Designing a minibinder against a bacterial Hsp20/alpha crystallin family protein

A surface that mixes oily and charged groups poses a chemical problem: a binder must cover the nonpolar parts without stripping water from charges it cannot pair. The site on this bacterial Hsp20/alpha crystallin family protein is such a surface. A helix presents aliphatic and aromatic side chains alongside aspartates, while nearby strands present isoleucines alongside glutamates.

Target sequence: MKLNALMHVARDTDDIDDDLDFVFNHYYKARRWSIMPAEKGWKPLTDVYETDDEVVIVMDIAGITTQDIKLILIKNILTIHGIRRERHGQRKRHFHKMEIDFGPFERIIELPAPVDPERNNARYVQGFLEIHLPKREEALSGSIEISIS

Starting binder, a helical miniprotein of 85 residues: SEIERVADFVERVFRNGYQFAFRAIADVQYVARKYPPSVTPAQEARIYDLLRQILRAILAGGDPELLRRLGEELARVLREVARNQ

A model of the two together, with the target as the first chain:
């Protein structure tokens, strides 16, 4: 799975009204208003860690189709939105345990370092979503020369 | 009412963290746009002022007490709008 290029939209300006419009358009422009906003979803288990070179997010979302996953980065906030669809059963089920969560989810992750949204990698393997976000090269070097032409 | 349900959702979302915070922000924008005769210009201005503060707070690190207070105030304004329907 590849990340969508949505993150390139918010990298130049700190205009809060543009960010609000981005949030609204994400949820309502595509006419997917049938999402039940008052219903509490579920919270996939998630790890966030960093190395010297990147920030890594790992999320346990087994049973989700990658087309149902959206990643939104506004500044240093990564929002992961998705839905785990319950399969349509034709037979009555008599549950003795019912612990698997289904339905929509949203995870908000504050990144611990500035990242380059253009060089991200995402993989979905065996139910785990793994997102690699390289840190910005000039942010931590301490010696950046600016060329004047 | 739909507005009251969004108010309850907003208060719940920001009281216990910010799962679905972006959803709550979008839902508030939706009801503010859907009910213009019931939402006065002063109420709309206050709603968007609170939305800006909430989004700024999220982008600044998501201080839990600030988000809780802003969510409570936003829910209060939404409930006032709902009573004017």
């Amino acid at each position: 799975m590849k990340l969508n290029a949505l993150m390139h939209v918010a990298r130049d300006t700190d205009d809060i009204d543009d960010d609000l419009d981005f949030v609204f358009n994400h949820y309502y422009k595509a006419r997917r208003w049938s999402i039940m906003p008052a219903e509490k979803g579920w919270k996939p288990l998630t790890d966030v860690y960093e190395t010297d070179d990147e920030v890594v997010i790992v999320m346990d979302i087994a049973g989700i189709t990658t087309q149902d996953i959206k990643l939104i980065l506004i500044k240093n906030i990564l929002t992961i939105h998705g839905i785990r669809r319950e399969r349509h059963g034709q037979r009555k089920r008599h549950f003795h345990k019912m612990e698997i969560d289904f339905g929509p989810f949203e995870r908000i992750i504050e990144l611990p370092a500035p990242v380059d949204p253009e060089r991200n990698n995402a993989r979905y393997v065996q139910g785990f979503l793994e997102i690699h976000l390289p840190k910005r090269e000039e942010a931590l070097s301490g010696s950046i020369e600016i060329s004047i032409s | 009412s739909e507005i009251e349900r969004v108010a309850d959702f907003v208060e719940r979302v920001f009281r216990n963290g910010y799962q679905f915070a972006f959803r709550a922000i979008a839902d508030v924008q939706y009801v503010a746009r859907k009910y213009p005769p019931s939402v006065t210009p002063a109420q709309e201005a206050r709603i968007y002022d609170l939305l800006r503060q909430i989004l700024r707070a999220i982008l600044a690190g998501g201080d839990p007490e600030l988000l809780r207070r802003l969510g409570e105030e936003l829910a209060r304004v939404l409930r006032e709008v709902a009573r004017n329907q």

At the outset, the binder's second and third helices meet the target's helix and reach its strands, helped by the loop preceding helix 2. Each step makes one change to the incumbent, the best design so far, and is judged against it. All structures and outcomes here are computed, so every shift in binding is a prediction and not a measurement.

1. G61H, in the binder loop after helix 3, gives a large predicted gain. Glycine has no side chain and only grazes the target's Glu110, whereas histidine rests against that strand residue and forms a hydrogen bond with it. Elsewhere, the binder's Ala21 gains a backbone hydrogen bond to the target's Glu106. The imidazole ring probably helps by offering both a contact surface and a donor suited to a carboxylate. His61 is carried forward.

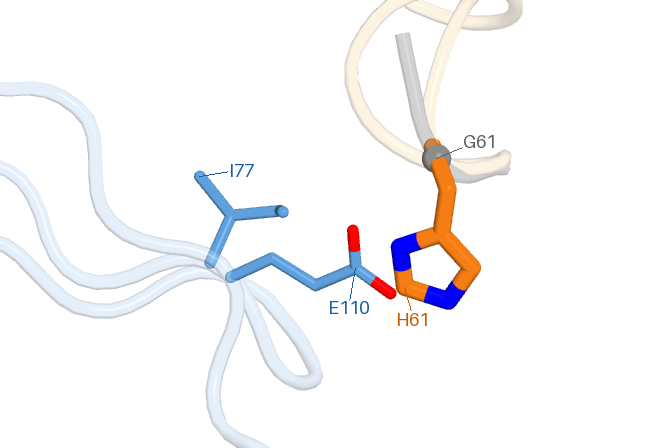
G61H beside target Ile77 and Glu110, with the old residue in gray, the new side chain in orange and target residues in blue. Dashes in these pictures mark polar contacts in a single prediction; the discussion ignores those that don't recur across predictions.

2. A26L, in helix 2, is predicted to diminish binding sharply. Alanine sits against the target's Tyr27 and Tyr28, while leucine meets Val23, Phe24 and Tyr27. The binder's Arg23 also loses contact with target Tyr27, and its Ile25 with target Val23. The larger side chain seems to disturb a close fit between the helices, despite its suitably nonpolar character. Ala26 stays.

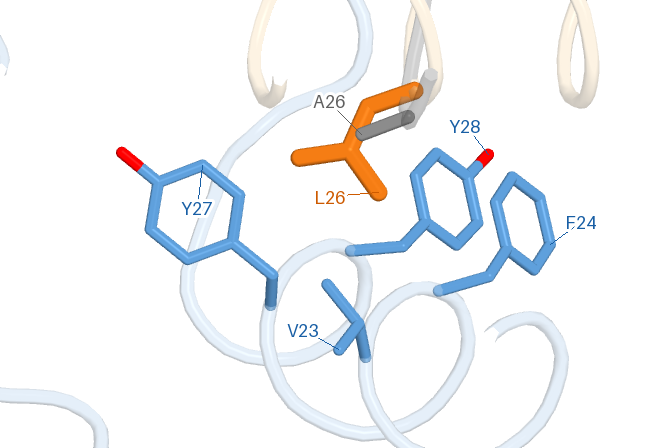
A26L with target Val23, Phe24, Tyr27 and Tyr28.

3. F9V, in helix 1, leaves predicted affinity about the same. Phenylalanine lies against the target's Met36, whereas the shorter valine only brushes Met36, Pro37 and Ala38. The backbone bond from binder Ala21 to target Glu106 also disappears, which suggests that it is not the main source of the gain in step 1. The incumbent stands.

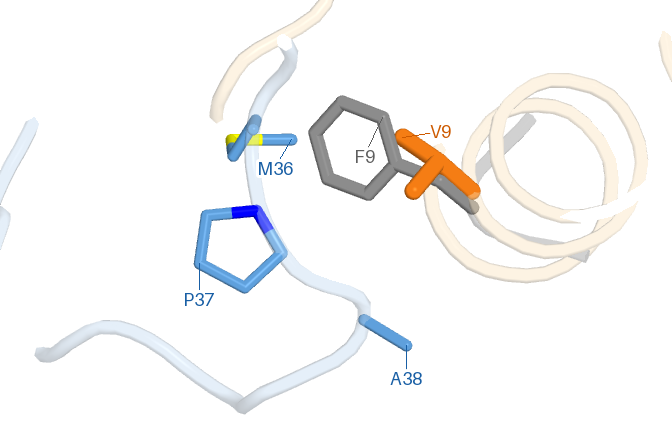
F9V near target Met36, Pro37 and Ala38.

4. With I58V, in helix 3, the predicted effect is neutral. Isoleucine makes glancing contact with the target's Ile77 and Ile108, and valine, one carbon smaller, retains only the light touch on Ile77. Little packing appears to be at stake, and Ile58 is kept.

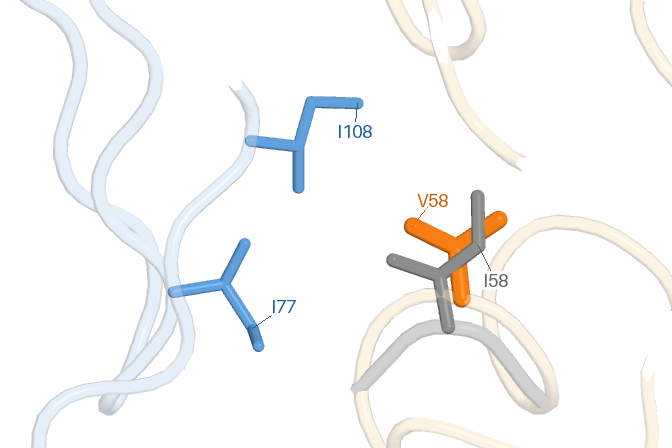
I58V with target Ile77 and Ile108.

5. R23Q, in helix 2, is predicted to boost binding. In the incumbent, arginine contacts the target's Tyr27 and Met36 and donates a hydrogen bond to the backbone of Ser34. Glutamine keeps Tyr27, gives up the other two, and bonds through its own backbone to target Glu106, as arginine does in the starting design. A shorter, uncharged side chain may let this end of the helix settle more comfortably against the strand. Gln23 joins His61 in the incumbent.

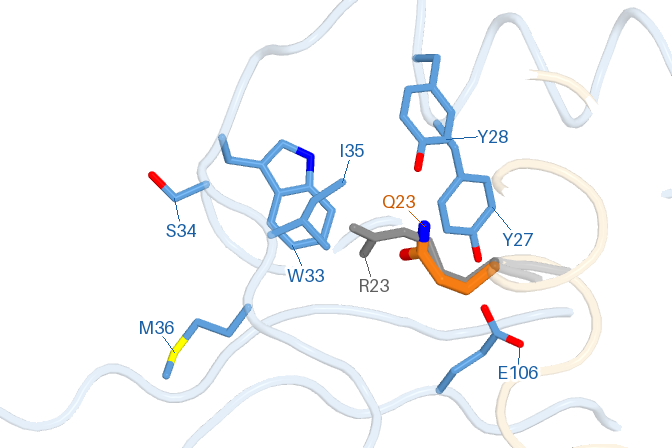
R23Q among target residues including Tyr27, Ser34, Met36 and Glu106.

6. F22K, near the start of helix 2, brings a large predicted loss. The phenylalanine ring lies among the target's Tyr27, Ile72, Ile74, Thr79 and Ile108, bridging helix and strands, while its backbone bonds to Glu106. The lysine variant cannot be placed reliably on the target, so its contacts are unknown. A likely cause is the cost of putting a charge into a largely nonpolar pocket while removing the ring that fills it. Phe22 remains.

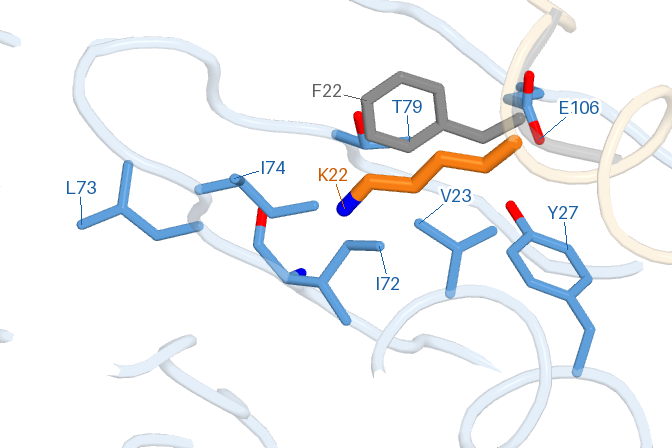
F22K laid onto the earlier design's pose, with target residues including Tyr27, Ile72, Ile74 and Thr79.

7. D27E, in helix 2, makes no appreciable difference to predicted binding. Aspartate forms a hydrogen bond with the target's Tyr28, but the longer glutamate merely skims Trp33. The binder's Ala26 also loses its contact with target Tyr28. These links to the tyrosine appear dispensable, and the incumbent is unchanged.

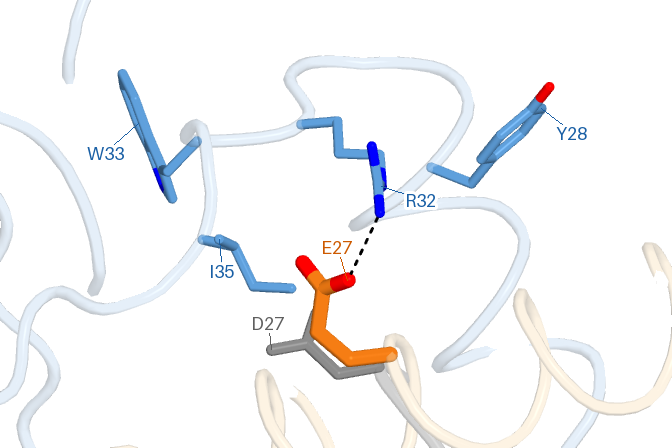
D27E with target Tyr28, Arg32, Trp33 and Ile35.

8. After Q23N, in helix 2, predicted affinity is much lower. Asparagine preserves the contact with target Tyr27 and the backbone bond to Glu106, and even adds another hydrogen bond to that glutamate. However, binder Phe22 loses target Ile72, and binder Ala26 and Asp27 both lose target Tyr28. The shorter amide may pull the helix out of position to make its bond, although the contacts do not fully explain so large a loss. Gln23 is retained.

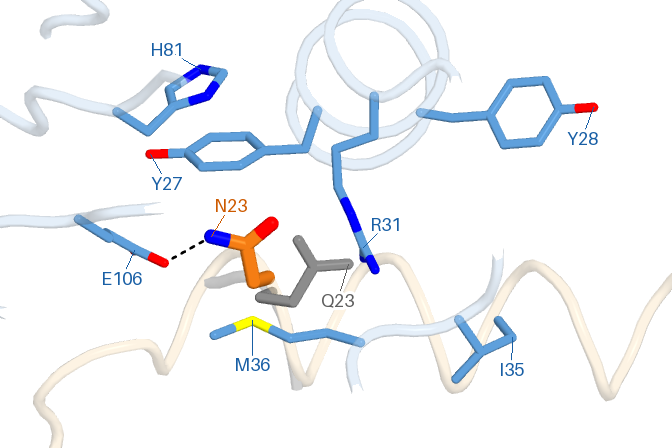
Q23N among target residues including Tyr27, Tyr28 and Glu106.

9. Y30F, in helix 2, is predicted to leave binding much as it is. Both rings lie against the target's Phe24 and Tyr28, and phenylalanine also reaches Ile35. The tyrosine hydroxyl thus seems unimportant to this aromatic contact. With no clear gain, Tyr30 stays.

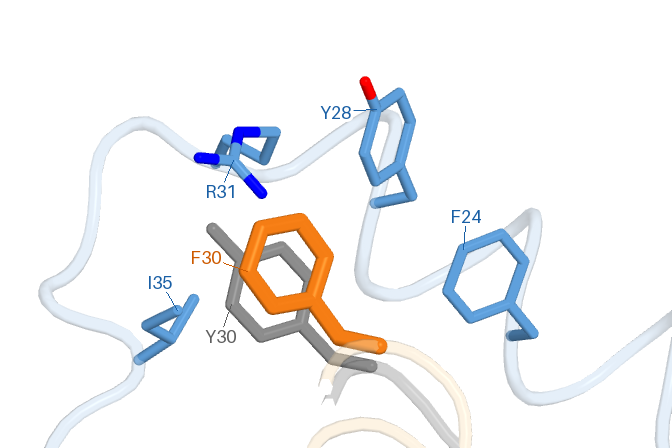
Y30F beside target Phe24, Tyr28, Arg31 and Ile35.

10. For Q29A, also in helix 2, the predicted effect is negligible. Glutamine touches the target's Leu20 and Phe24 and bonds to the Leu20 backbone, while alanine keeps only Phe24. Binder Ile25 loses target Val23, binder Ala26 and Asp27 lose target Tyr28, and binder Phe9 gains target Pro37. The contacts do not explain why these losses cost so little. The change is not adopted.

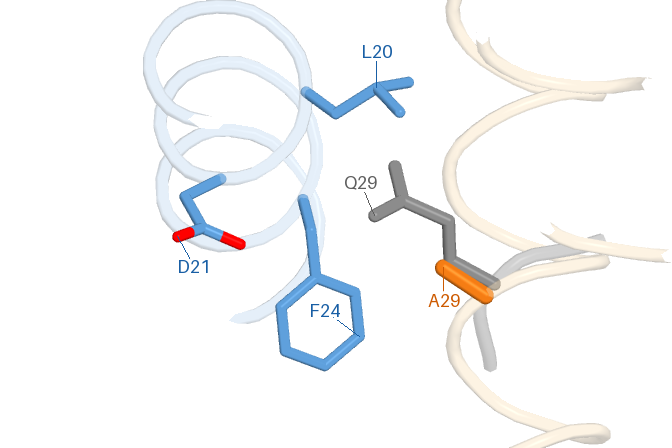
Q29A with target Leu20, Asp21 and Phe24.

11. R12K, in helix 1, yields neither a predicted gain nor a loss. Arginine is only just within reach of Glu39 in a target loop, and lysine has no persistent partner. The swap conserves the positive charge at the rim of the interface, where it probably matters little. Arg12 is kept.

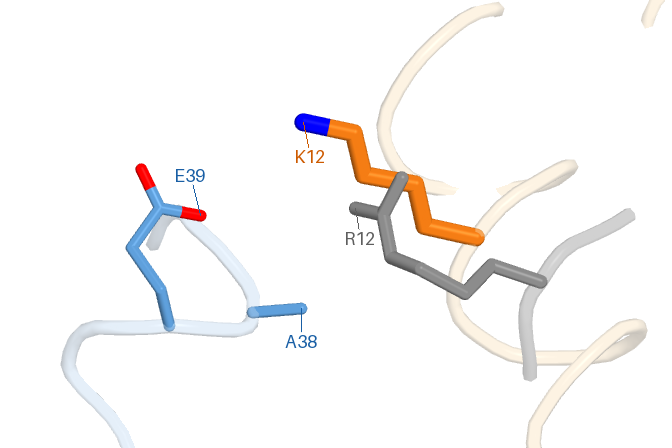
R12K near target Ala38 and Glu39.

12. Y48R, in helix 3, holds predicted affinity roughly level. Tyrosine scarcely reaches the target's Leu20, whereas arginine lies against it and forms salt bridges with Asp17 and Asp21. The charge suits this acidic helix, but exposed salt bridges often repay little more than the cost of displacing water and ordering a flexible side chain, which may be the case here. The incumbent stands.

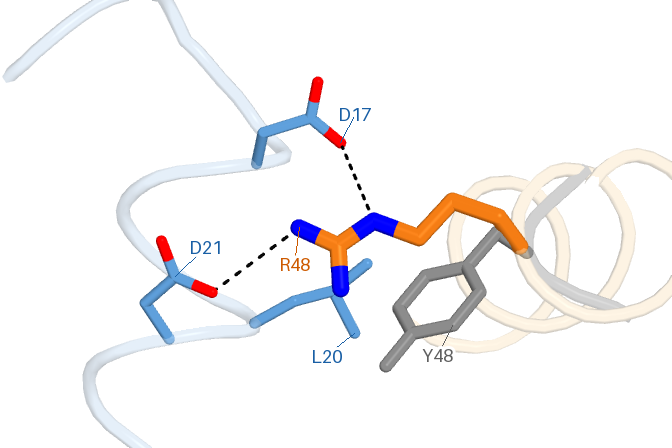
Y48R with target Asp17, Leu20 and Asp21.

13. D27N, in helix 2, has essentially no predicted effect. Asparagine trades the aspartate's hydrogen bond to target Tyr28 for contact with Ile35, and binder Ala26 again parts from that tyrosine. Together with step 7, this suggests that neither the bond nor the negative charge at binder position 27 is essential. Asp27 remains.

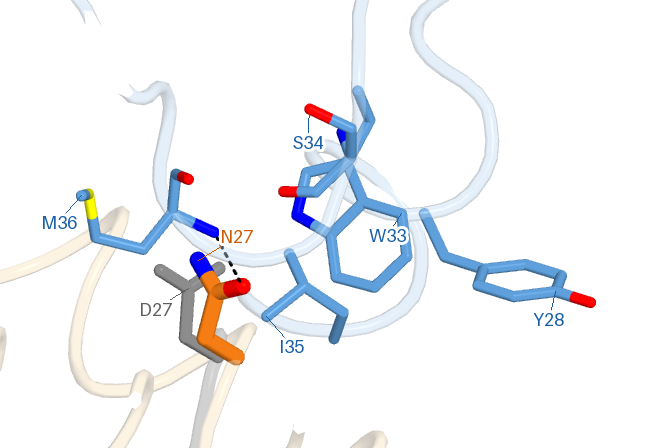
D27N among target residues including Tyr28, Trp33 and Ile35.

14. With A26E, in helix 2, the predicted effect is strongly negative. Of alanine's two target partners, glutamate keeps Tyr28 and loses Tyr27, and it forms a salt bridge with Lys70. Meanwhile, binder Phe22 loses target Ile72 and Ile74, and binder Gln23 loses target Tyr27. The ion pair apparently cannot compensate for the disturbed packing. Since leucine also fares badly here, size is the likeliest shared problem, and Ala26 is retained.

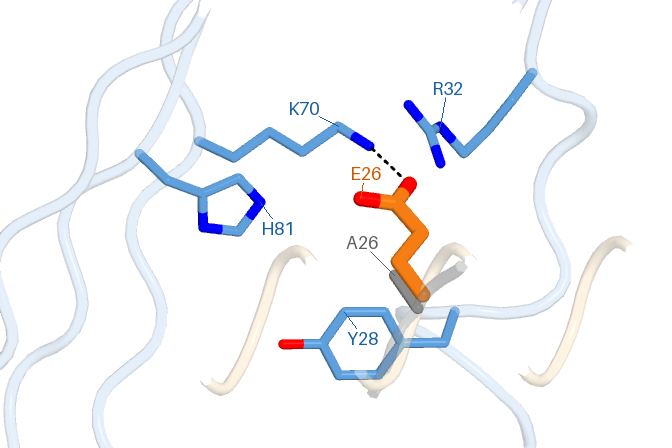
A26E with the old binder laid onto the new pose, showing target Tyr28, Arg32, Lys70 and His81.

15. L51P, within helix 3, results in a predicted loss. Leucine rests against the target's Leu20, which proline hardly reaches. Binder Arg52 picks up contact with that residue, but binder Phe22, Ile25 and Tyr30 lose target Ile72, Val23 and Phe24, respectively. Proline lacks the backbone NH that helical hydrogen bonding requires, so a distortion of helix 3 may spread to helix 2. Leu51 stays.

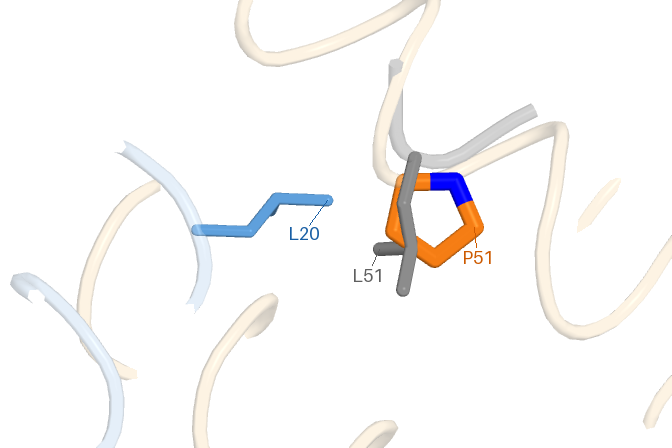
L51P beside target Leu20.

16. A60Y, at the end of helix 3, leaves predicted binding about where it was. Alanine has no lasting contact with the target, while tyrosine leans against Lys75 in a target loop. Binder Phe9 also gains target Pro37. The added contacts are probably too peripheral to contribute much, and the change is not carried forward.

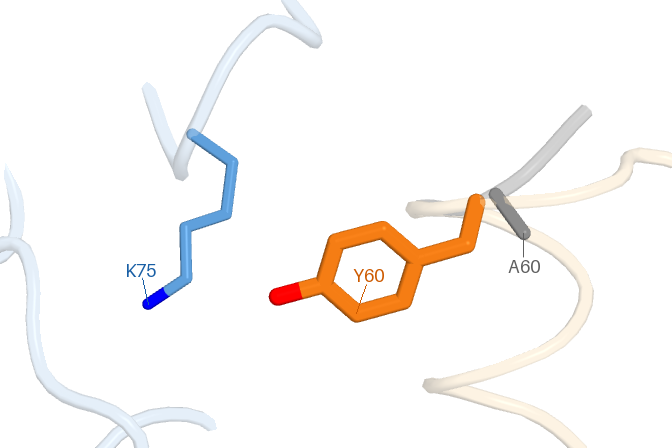
A60Y with target Lys75.

17. L59I, in helix 3, is predicted neither to boost nor to diminish binding. Leucine contacts the target's Ile74 and Ile77. Its isomer instead meets Lys75 and makes a backbone hydrogen bond to Asn76, in the loop between those strand residues. One set of interactions may roughly offset the other. The incumbent keeps Leu59.

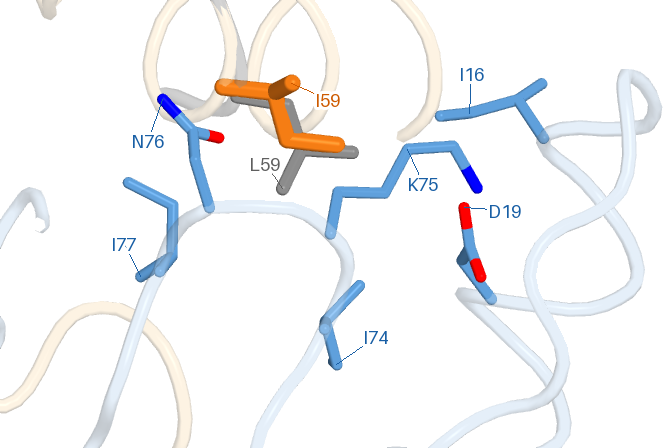
L59I among target residues including Ile74, Lys75, Asn76 and Ile77.

18. With F22M, in helix 2, predicted affinity is far lower. The ring held among target Tyr27, Ile72, Ile74, Thr79 and Ile108 is gone, and no dependable bound arrangement emerges for the variant. Methionine is nonpolar, so the charge introduced in step 6 cannot account for both results. The pocket more probably favors the broad, rigid shape of phenylalanine, which neither flexible chain supplies. Phe22 is kept.

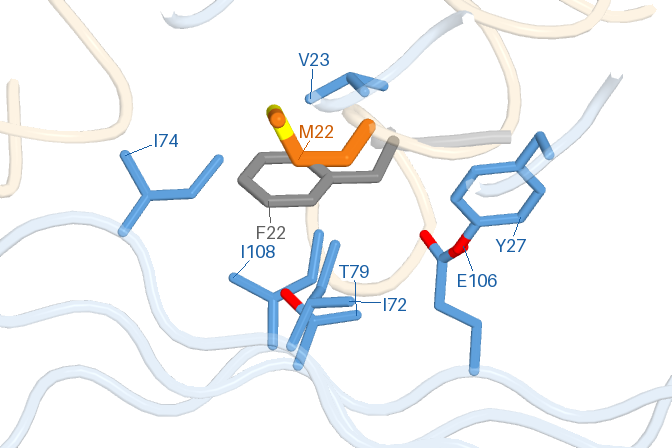
F22M laid onto the earlier design's pose, with target residues including Tyr27, Ile72, Ile74, Thr79 and Ile108.

The best design overall is the incumbent established in step 5. It carries G61H and R23Q, and its predicted affinity is much higher than that of the starting binder.

Final sequence: SEIERVADFVERVFRNGYQFAFQAIADVQYVARKYPPSVTPAQEARIYDLLRQILRAILAHGDPELLRRLGEELARVLREVARNQ

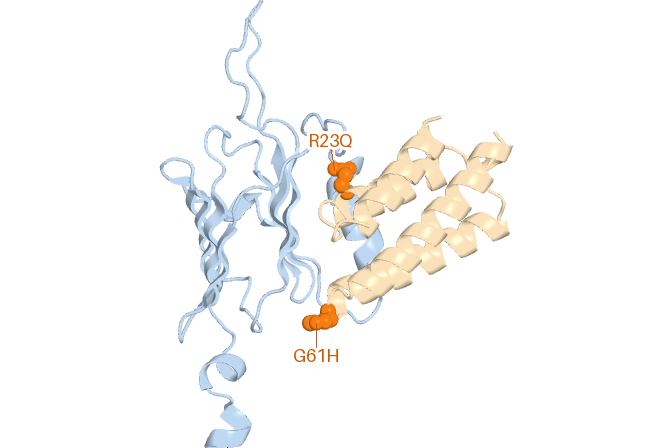
The whole final complex, with the target in pale blue, the binder in pale orange and the side chains that differ from the start as orange spheres.

The predictions favor a binder that seats helix 2 closely against the target's helix and strands. On the binder, that means phenylalanine at position 22 to fill the nonpolar pocket, glutamine in preference to arginine or asparagine at 23, and a small residue, alanine, at 26. The binder's backbone at positions 21 to 23 forms hydrogen bonds to target Glu106. Beyond helix 2, the predictions favor a helix-compatible residue such as leucine at 51, against target Leu20, and histidine at 61 to pair with target Glu110. Binder Phe20 and Leu55 add nonpolar contact, and binder Arg33 and Arg52 pair with target Asp21 and Asp17, though no step tests these four positions.

Binder positions 9, 12, 27, 29, 30, 48, 58, 59 and 60 tolerate the changes tried without a clear predicted gain. The predictions argue against a flexible chain at 22, a shortened amide at 23, added bulk at 26 and proline at 51. Above all, they disfavor a new hydrogen bond or salt bridge that comes at the expense of the close fit around the binder's Phe22 and Ala26.